# Reading a Binding Site Through Its Side Chains

## The target and its site

The target is a C6 domain-containing protein from Steinernema, a genus of roundworms that infect insects. The binder is a 67-residue helical miniprotein. Every structure and every verdict here is a computed estimate of interface quality; nothing has been tested at the bench.

Target sequence: MFLAPALLLLLFSKTGFGCIATKNTPGPVAPTKCNQCGDNIRKHETPEDGVPRKAIERDERRQGADGCNRRVIGCDGVPNAQDLFLQWNLMEAGTTRVEGQFDRVDQELECDAQGRWTILREKEKIPITDVECMSV

Starting binder sequence: DIEELAGMSPEERKAAIKDILRGIYYILLKIISEAADELSRKERREIVRLIRETAQRLHKAVDELPQ

Structure prediction before any mutation:
């Protein structure tokens, strides 16, 4: 009989009764890039190209409870707005709009393991490269 | 409103035309966003790219109109 099997069983009983977490909580941190997202979202803010745009008024970062970064991008509607939305990746990643609310709109983005800002759309995290605010 | 246009300077008329073009651009984007389930993501991107390029060309053409 080897002492190694008994020692291994004792280690398992100290770390959790009948359950070992799949997370490497006590082990070395293998860095994901989820806290390494940069400023790599192009903001289409200038009206010079004949496109009606609103400036991006909010672009705020925070760290989420999971240690991965979050970003909030938002803009305000024009006075007496009839519509307000953010569009993503030239409409490729759709829009963010709040029904019946045209004074402000905000979208939270999540930094993924590859260091890309993403938006969750229909169970898919879509990498974001471009944002534009539209209000009329 | 033709009567309002006739009373404008050339610069004011160009600005009014640009406002109309920007309104058309907005309407086109709204239509694309509301019909998104009928278009692929790549098709939406390509249509929006074309609309933006066209809007830029029209905007430049308005700037080049004679005084």
């Amino acid at each position: 009989m080897f002492l190694a099997p008994a020692l291994l069983l004792l280690l398992f009983s100290k770390t959790g009764f009948g359950c070992i977490a799949t997370k490497n909580t006590p082990g070395p941190v293998a860095p994901t890039k989820c806290n390494q997202c940069g400023d790599n979202i192009r903001k289409h803010e200038t009206p010079e190209d004949g496109v009606p745009r609103k400036a991006i008024e909010r672009d705020e970062r925070r760290q989420g409870a999971d240690g991965c970064n979050r970003r909030v991008i938002g803009c305000d509607g024009v006075p007496n707005a009839q519509d307000l939305f953010l569009q993503w990746n030239l409409m490729e990643a759709g829009t963010t709009r709040v029904e019946g609310q045209f004074d402000r709109v905000d979208q939270e983005l999540e930094c993924d393991a590859q260091g890309r800002w993403t938006i969750l759309r229909e169970k898919e995290k879509i990498p974001i490269t471009d944002v534009e605010c539209m209000s009329v | 409103d033709i009567e309002e246009l006739a009373g404008m300077s050339p610069e004011e008329r160009k600005a009014a035309i640009k406002d109309i073009l920007r309104g058309i651009y907005y309407i086109l984007l709204k239509i694309i966003s509301e019909a998104a389930d009928e278009l692929s993501r790549k098709e939406r991107r390509e249509i929006v790219r074309l609309i933006r390029e066209t809007a830029q060309r029209l905007h430049k053409a308005v700037d080049e109109l004679p005084q």

The site on the target combines strands and loops. Its strands offer a mostly greasy surface, with Phe85, Met134 and Val136 beside the acidic Asp83. Around them lie the loop from Glu48 to Arg53, the Leu90-Met91-Glu92 loop, and a polar corner at Thr95 and Arg97. The binder meets this surface with helices 2 and 3. In the starting design, helix 2 places Tyr25, Tyr26 and Leu29 on the strands, while helix 3 places Arg45, Val48 and Arg52 along the loops.

## The polar corner and the Met91 loop

What does p.Ser33Asp do on helix 2, next to the target's Met91? This swap is predicted to boost binding, and the design becomes the baseline. Ser33 only rests against Met91. Asp33 keeps that contact, adds a hydrogen bond to Thr95 and forms a salt bridge with Arg97. The likely reason is charge: an acid suits a corner that holds an arginine.

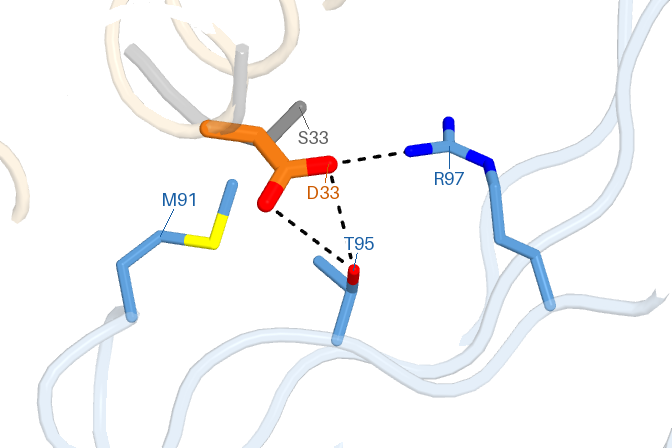
p.Ser33Asp beside target residues Met91, Thr95 and Arg97, with the old side chain in gray, the new one in orange and the target in blue. These views use one predicted model apiece and draw its polar contacts as dashes; the text goes by what most predictions agree on, which may be fewer bonds.

What if a helix 3 residue near Leu90 reverses its charge, as in p.Arg49Glu? The predicted effect is roughly neutral, so the baseline stays. Arg49 only grazes the target's Leu90, and Glu49 settles against it a little more fully. Leu90 is uncharged, which may be why the sign of the charge matters little here.

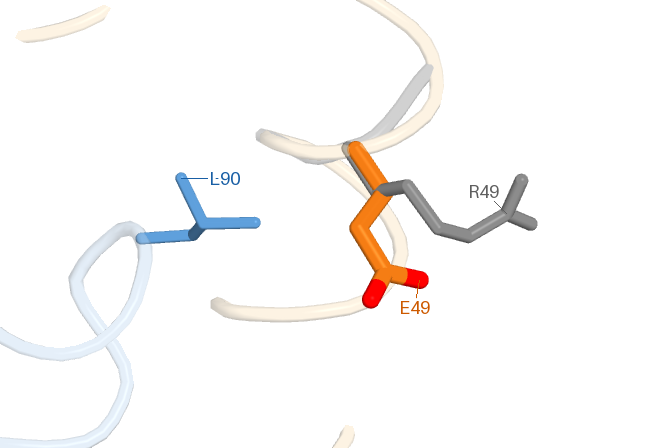
p.Arg49Glu beside target residue Leu90.

How does the baseline respond to p.Asp33Ser/p.Glu38Lys/p.His59Asn, three swaps spread over both helices? The design is predicted to bind far worse and is dropped. In the baseline, Asp33 holds Thr95 and Arg97, Glu38 has no steady partner, and His59 lies against Gly50 of the target. The model cannot place the new design with confidence, so there are no new contacts to read. Losing the acid opposite Arg97 probably hurts, but the three swaps cannot be separated.

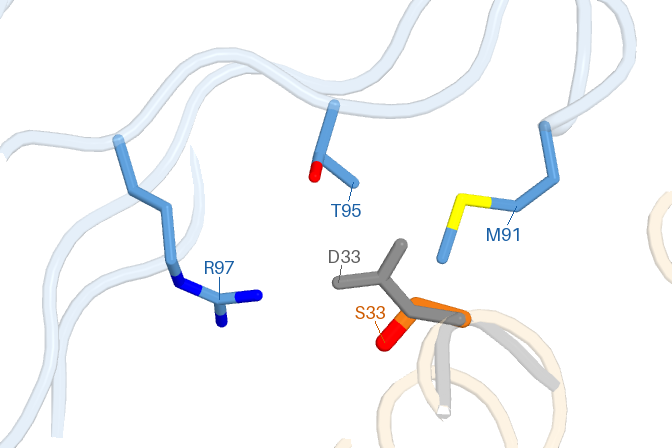
p.Asp33Ser, laid onto the earlier design's pose, beside target residues Met91, Thr95 and Arg97.

## The strand face and its edges

What does p.Tyr26Met/p.Arg41Lys change, with one swap over the strands and one near Glu92? The predicted effect is positive, and this design is the new baseline. Tyr26 hydrogen-bonds to Asp83 and covers Phe85, Met134 and Val136. Met26 gives up the hydrogen bond, still covers all four residues, and also reaches Pro52 and Ser135. On helix 3, Lys41 stays on Glu92 but loses Arg41's salt bridge with Glu124 and its contact with Ile126. A greasy side chain plausibly suits the strand face, though the pair was tried only together.

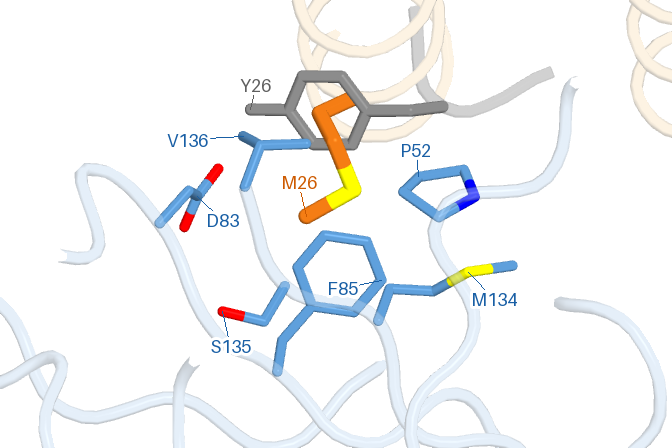
p.Tyr26Met beside target residues Pro52, Asp83, Phe85, Met134, Ser135 and Val136.

What follows from p.Gly23Met/p.Arg45Lys, which enlarges a small helix 2 residue and trades one positive charge for another on helix 3? It is predicted to diminish binding, so the baseline stands. Gly23 just brushes Val136, whereas Met23 lies squarely on it. Lys45 keeps Arg45's contacts with Leu90 and Glu92, including the salt bridge. Elsewhere, Leu29 loses Met134. These contacts do not account for the drop, and neither swap can be singled out.

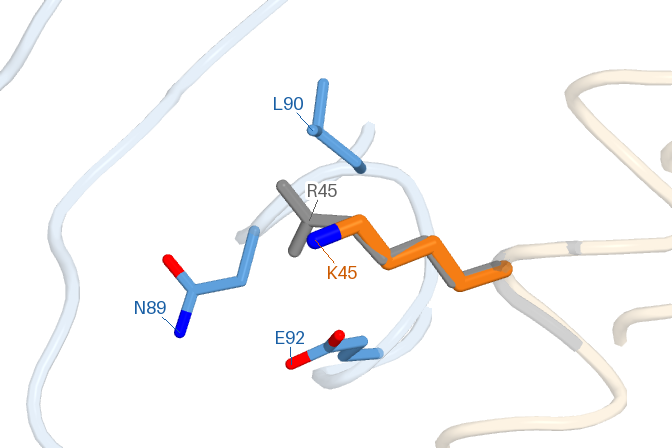
p.Arg45Lys beside target residues Asn89, Leu90 and Glu92.

And p.Ile32Trp/p.Val48Ala, which puts a large residue and a small one near the target's Met91? The computed result is a steep loss, and the baseline is kept. Ile32 touches Met91 lightly, while Val48 rests on it from helix 3. With both swaps in place, the model finds no reliable position for the binder. A size mismatch around Met91 is one plausible cause, but the pair leaves open which swap matters more.

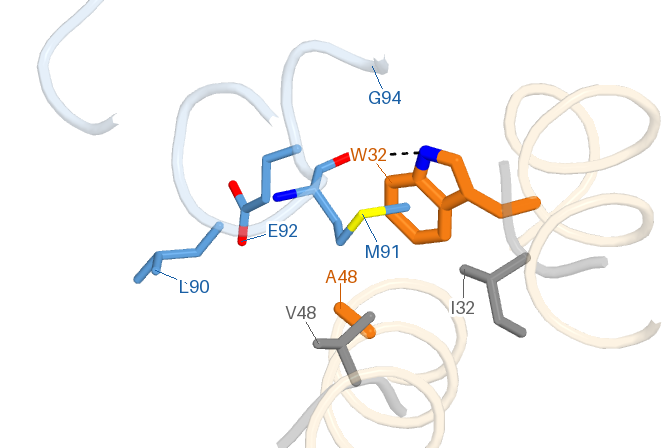
p.Ile32Trp/p.Val48Ala beside target residues Leu90, Met91, Glu92 and Gly94.

## The acidic loop and the helix 2 edge

What does p.Asp19Ala/p.Glu34Asp/p.Gln56Lys bring, with two swaps on helix 2 and one on helix 3? This design is predicted to bind better and becomes the baseline. Neither Asp19 nor Ala19 has a steady partner on the target. Glu34 has none either, but Asp34 forms a salt bridge with Arg97. Gln56 hydrogen-bonds to the target's Glu48, and Lys56 replaces that bond with a salt bridge. Better charge pairing is the likely theme, although the three swaps share the credit unresolved. Tyr25 loses Val51 and Leu29 loses Met134 along the way.

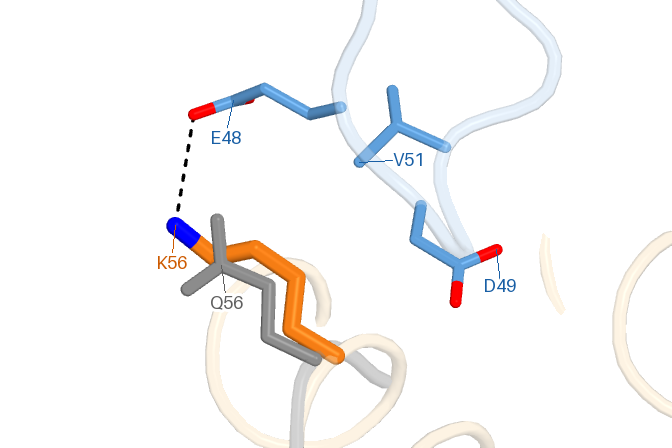
p.Gln56Lys beside target residues Glu48, Asp49 and Val51.

What happens with p.Gly23Asp, an acid on helix 2 beside Val136? The predicted effect is strongly negative, and the baseline remains. Gly23 makes only a slight contact with Val136, and with Asp23 the model no longer settles on a trustworthy pose. A charged residue probably sits poorly against a greasy valine.

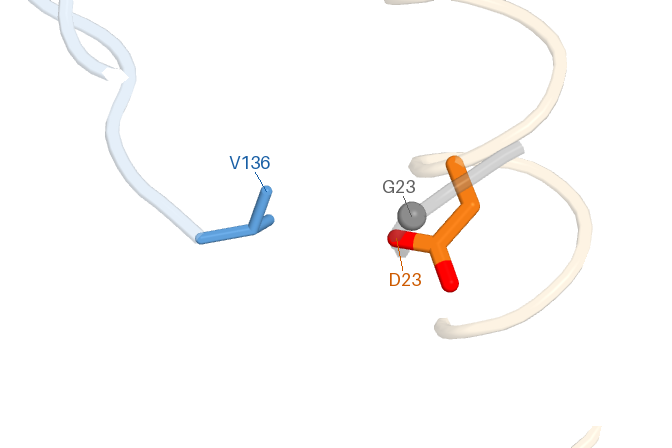
p.Gly23Asp beside target residue Val136.

Does p.Ala55Thr on helix 3 alter the grip on the target's Gly50? Hardly: predicted binding is about level, and the baseline does not change. Ala55 skims Gly50, while the side chain of Thr55 hydrogen-bonds to that residue's backbone. Tyr25 also gains Val51, Leu29 gains Met134, and Arg52 pairs with Glu48. Why these additions bring no predicted benefit is not clear from the contacts.

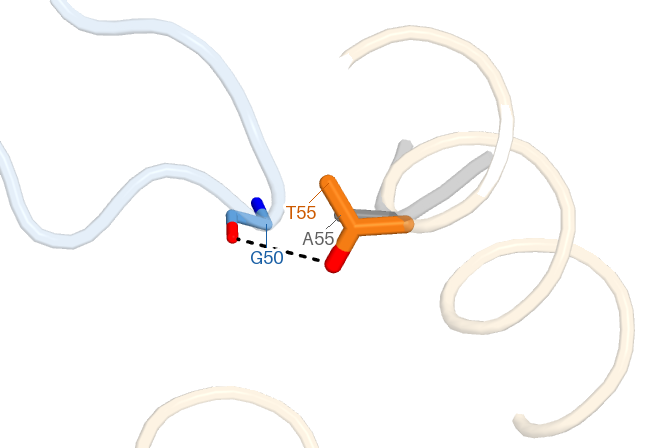
p.Ala55Thr beside target residue Gly50.

## From Pro52 across to Glu92

What does p.Tyr25Phe/p.Arg45Lys do, removing a hydroxyl on helix 2 and changing the basic residue facing Glu92? It is predicted to bind worse, and the baseline holds. Phe25 keeps Tyr25's contacts with Pro52 and Met134 and adds Val51. Lys45, however, loses Leu90 and the salt bridge with Glu92, keeping only a faint touch on Glu92. The weakness probably lies at position 45, though this pair alone cannot prove it.

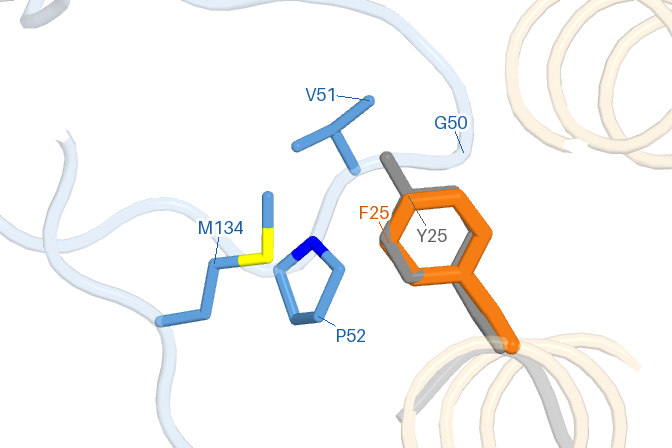
p.Tyr25Phe beside target residues Gly50, Val51, Pro52 and Met134.

And p.Arg45Lys by itself? Alone, the swap is predicted to diminish binding sharply, so the baseline keeps its arginine. Arg45 rests on Leu90 and forms a salt bridge with Glu92, but Lys45 barely reaches Glu92. Lys30 also loses its contact with Asp83. Both residues are positive, so charge alone is not enough; arginine's larger side chain may be what lets it serve both neighbors.

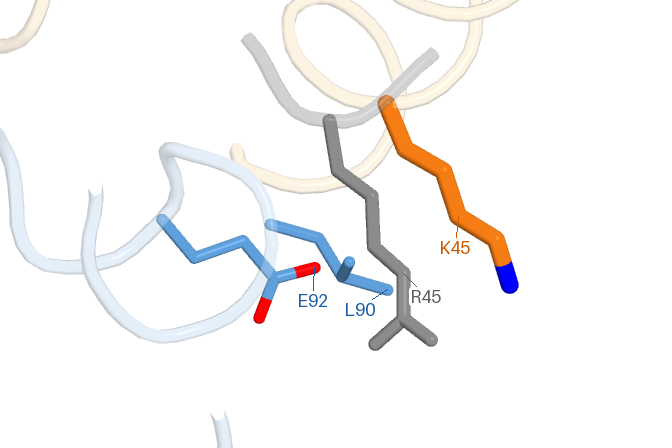
p.Arg45Lys, tried alone, beside target residues Leu90 and Glu92.

What about p.Asp63Phe, near the end of helix 3? The predicted effect is negative, and the baseline stays. Asp63 lies close to the target's Asp49, an unfavorable pairing of like charges. Phe63 removes that clash but finds no steady partner of its own. Tyr25 and Leu29 even gain contacts, with Val51 and Met134, so the contacts leave the drop unexplained.

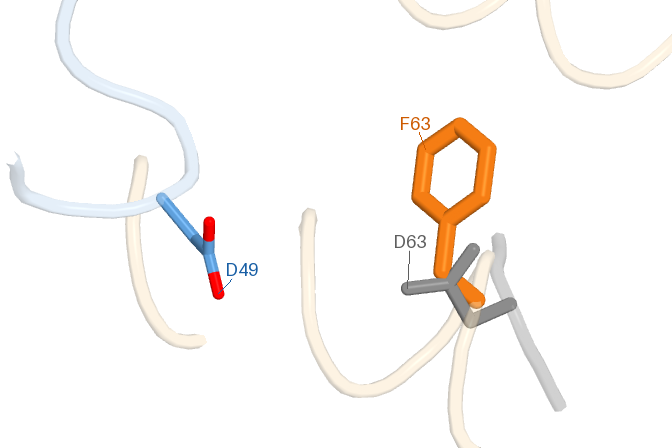
p.Asp63Phe beside target residue Asp49.

## Back across the strands

How does p.Met26Leu compare, one greasy residue for another over the strands? It is predicted to bind far worse, and the baseline keeps Met26. Leu26 touches the same six residues: Pro52, Asp83, Phe85, Met134, Ser135 and Val136. The visible change is next door, where Lys30 loses its salt bridge with Asp83 and its contact with Phe85, and ends up near the like-charged Arg97. The difference in side-chain shape may disturb that neighbor.

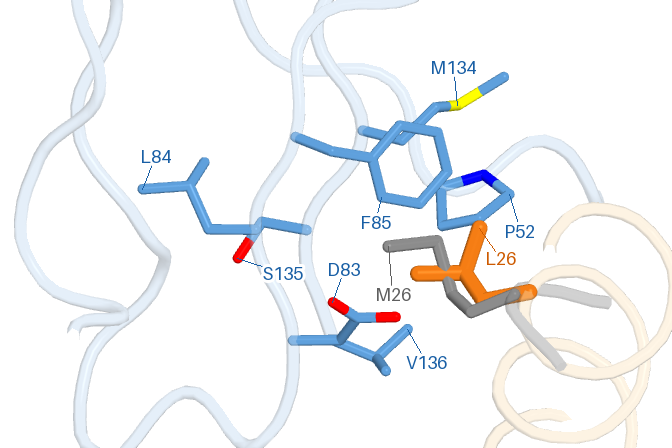
p.Met26Leu beside target residues Pro52, Asp83, Leu84, Phe85, Met134, Ser135 and Val136.

What does p.Lys30Gln/p.Arg44Trp do, replacing a basic residue on each helix? Predicted binding falls heavily, and the baseline is unchanged. Lys30 forms a salt bridge with Asp83 and also touches Phe85 and Arg97; Gln30 keeps only Arg97. Arg44's side chain hydrogen-bonds to the backbone of Glu92, whereas Trp44 lies on Met91 instead. Asp33 and Asp34 both lose their salt bridges with Arg97. Lost charge pairing fits the result, but the two swaps remain entangled.

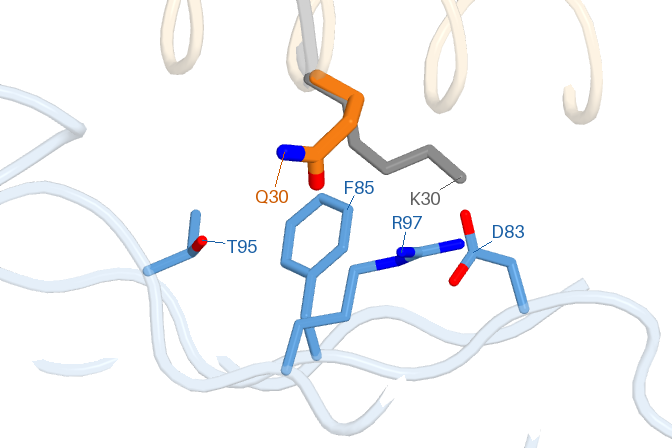
p.Lys30Gln beside target residues Asp83, Phe85, Thr95 and Arg97.

What comes of p.Arg22Ile/p.Tyr25Arg/p.Asp33Met, three swaps along helix 2? The design is predicted to bind far worse and is set aside. In the baseline, Arg22 rests on Pro52, Tyr25 covers Pro52 and Met134, and Asp33 serves Thr95 and Arg97. The new design has no dependable placement. Methionine cannot replace the acid's salt bridge with Arg97, which is a likely part of the cost, but the shares are unknown.

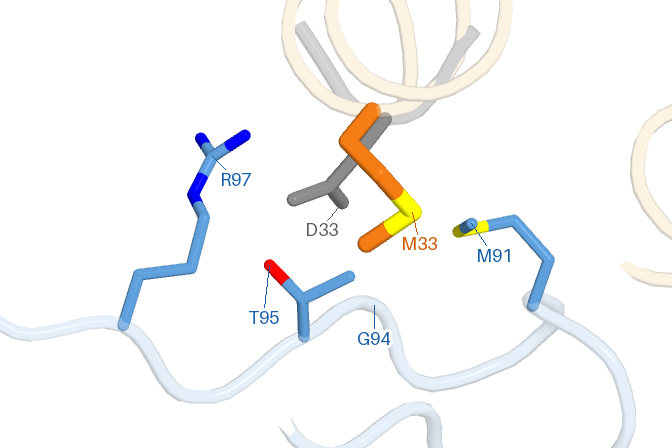
p.Asp33Met, laid onto the earlier design's pose, beside target residues Met91, Gly94, Thr95 and Arg97.

And p.Tyr25Asn/p.Leu29Tyr/p.Lys41Arg, across both helices? The predicted effect is strongly negative, so the baseline stands. Asn25 gives up Pro52 and Met134 for a hydrogen bond to the backbone of Gly50. Tyr29 keeps Phe85 and Met91 and adds Met134. Arg41 regains Ile126 and the salt bridge with Glu124, while Asp34 loses Arg97. The loss of Tyr25's broad aromatic surface is a reasonable suspect, not an isolated cause.

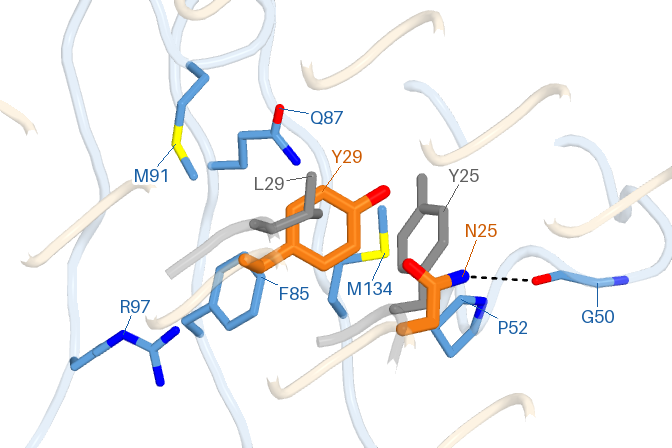
p.Tyr25Asn/p.Leu29Tyr beside target residues Gly50, Pro52, Phe85, Gln87, Met91, Arg97 and Met134.

## The best design

The last baseline is the best design overall. It carries p.Asp19Ala/p.Tyr26Met/p.Ser33Asp/p.Glu34Asp/p.Arg41Lys/p.Gln56Lys and is predicted to bind far better than the starting design.

Final binder sequence: DIEELAGMSPEERKAAIKAILRGIYMILLKIIDDAADELSKKERREIVRLIRETAKRLHKAVDELPQ

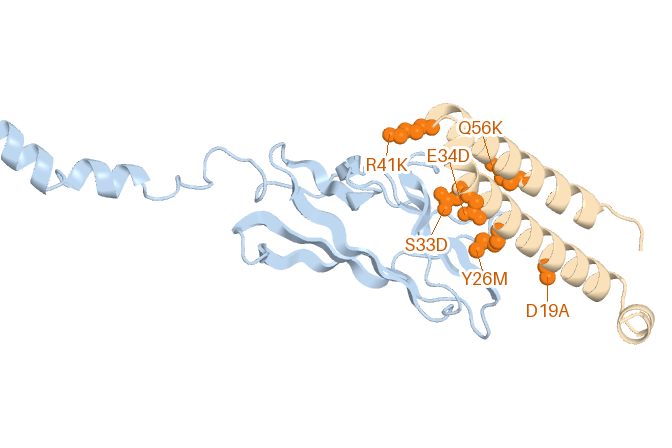
The whole final complex, with the target in pale blue, the binder in pale orange and the side chains that differ from the start as orange spheres.

## What this target wants from a binder

The predictions favor a greasy center with matched charges around it. Over Phe85, Met134 and Val136, position 26 favors methionine: leucine alone is far worse, and tyrosine gave way to methionine in a paired swap. Position 25 seems to want an aromatic residue on Pro52 and Met134, though its replacements were never tried alone. Position 23 is best left as glycine, since aspartate there is predicted to be very costly.

Around this center, the clearest charge lesson is an acid at position 33 for Thr95 and Arg97. Arginine at position 45, facing Leu90 and Glu92, is the other firm choice, because even lysine falls well short. Lys30 opposite Asp83, Asp34 near Arg97 and Lys56 at Glu48 fit the same pattern, with less certainty because their swaps came in groups. Positions 49 and 55 tolerate the changes tried.

What to avoid, on these predictions, is a charge against the greasy strands, the loss of a salt bridge at the rim, and the assumption that a similar residue, or an extra contact, will serve as well.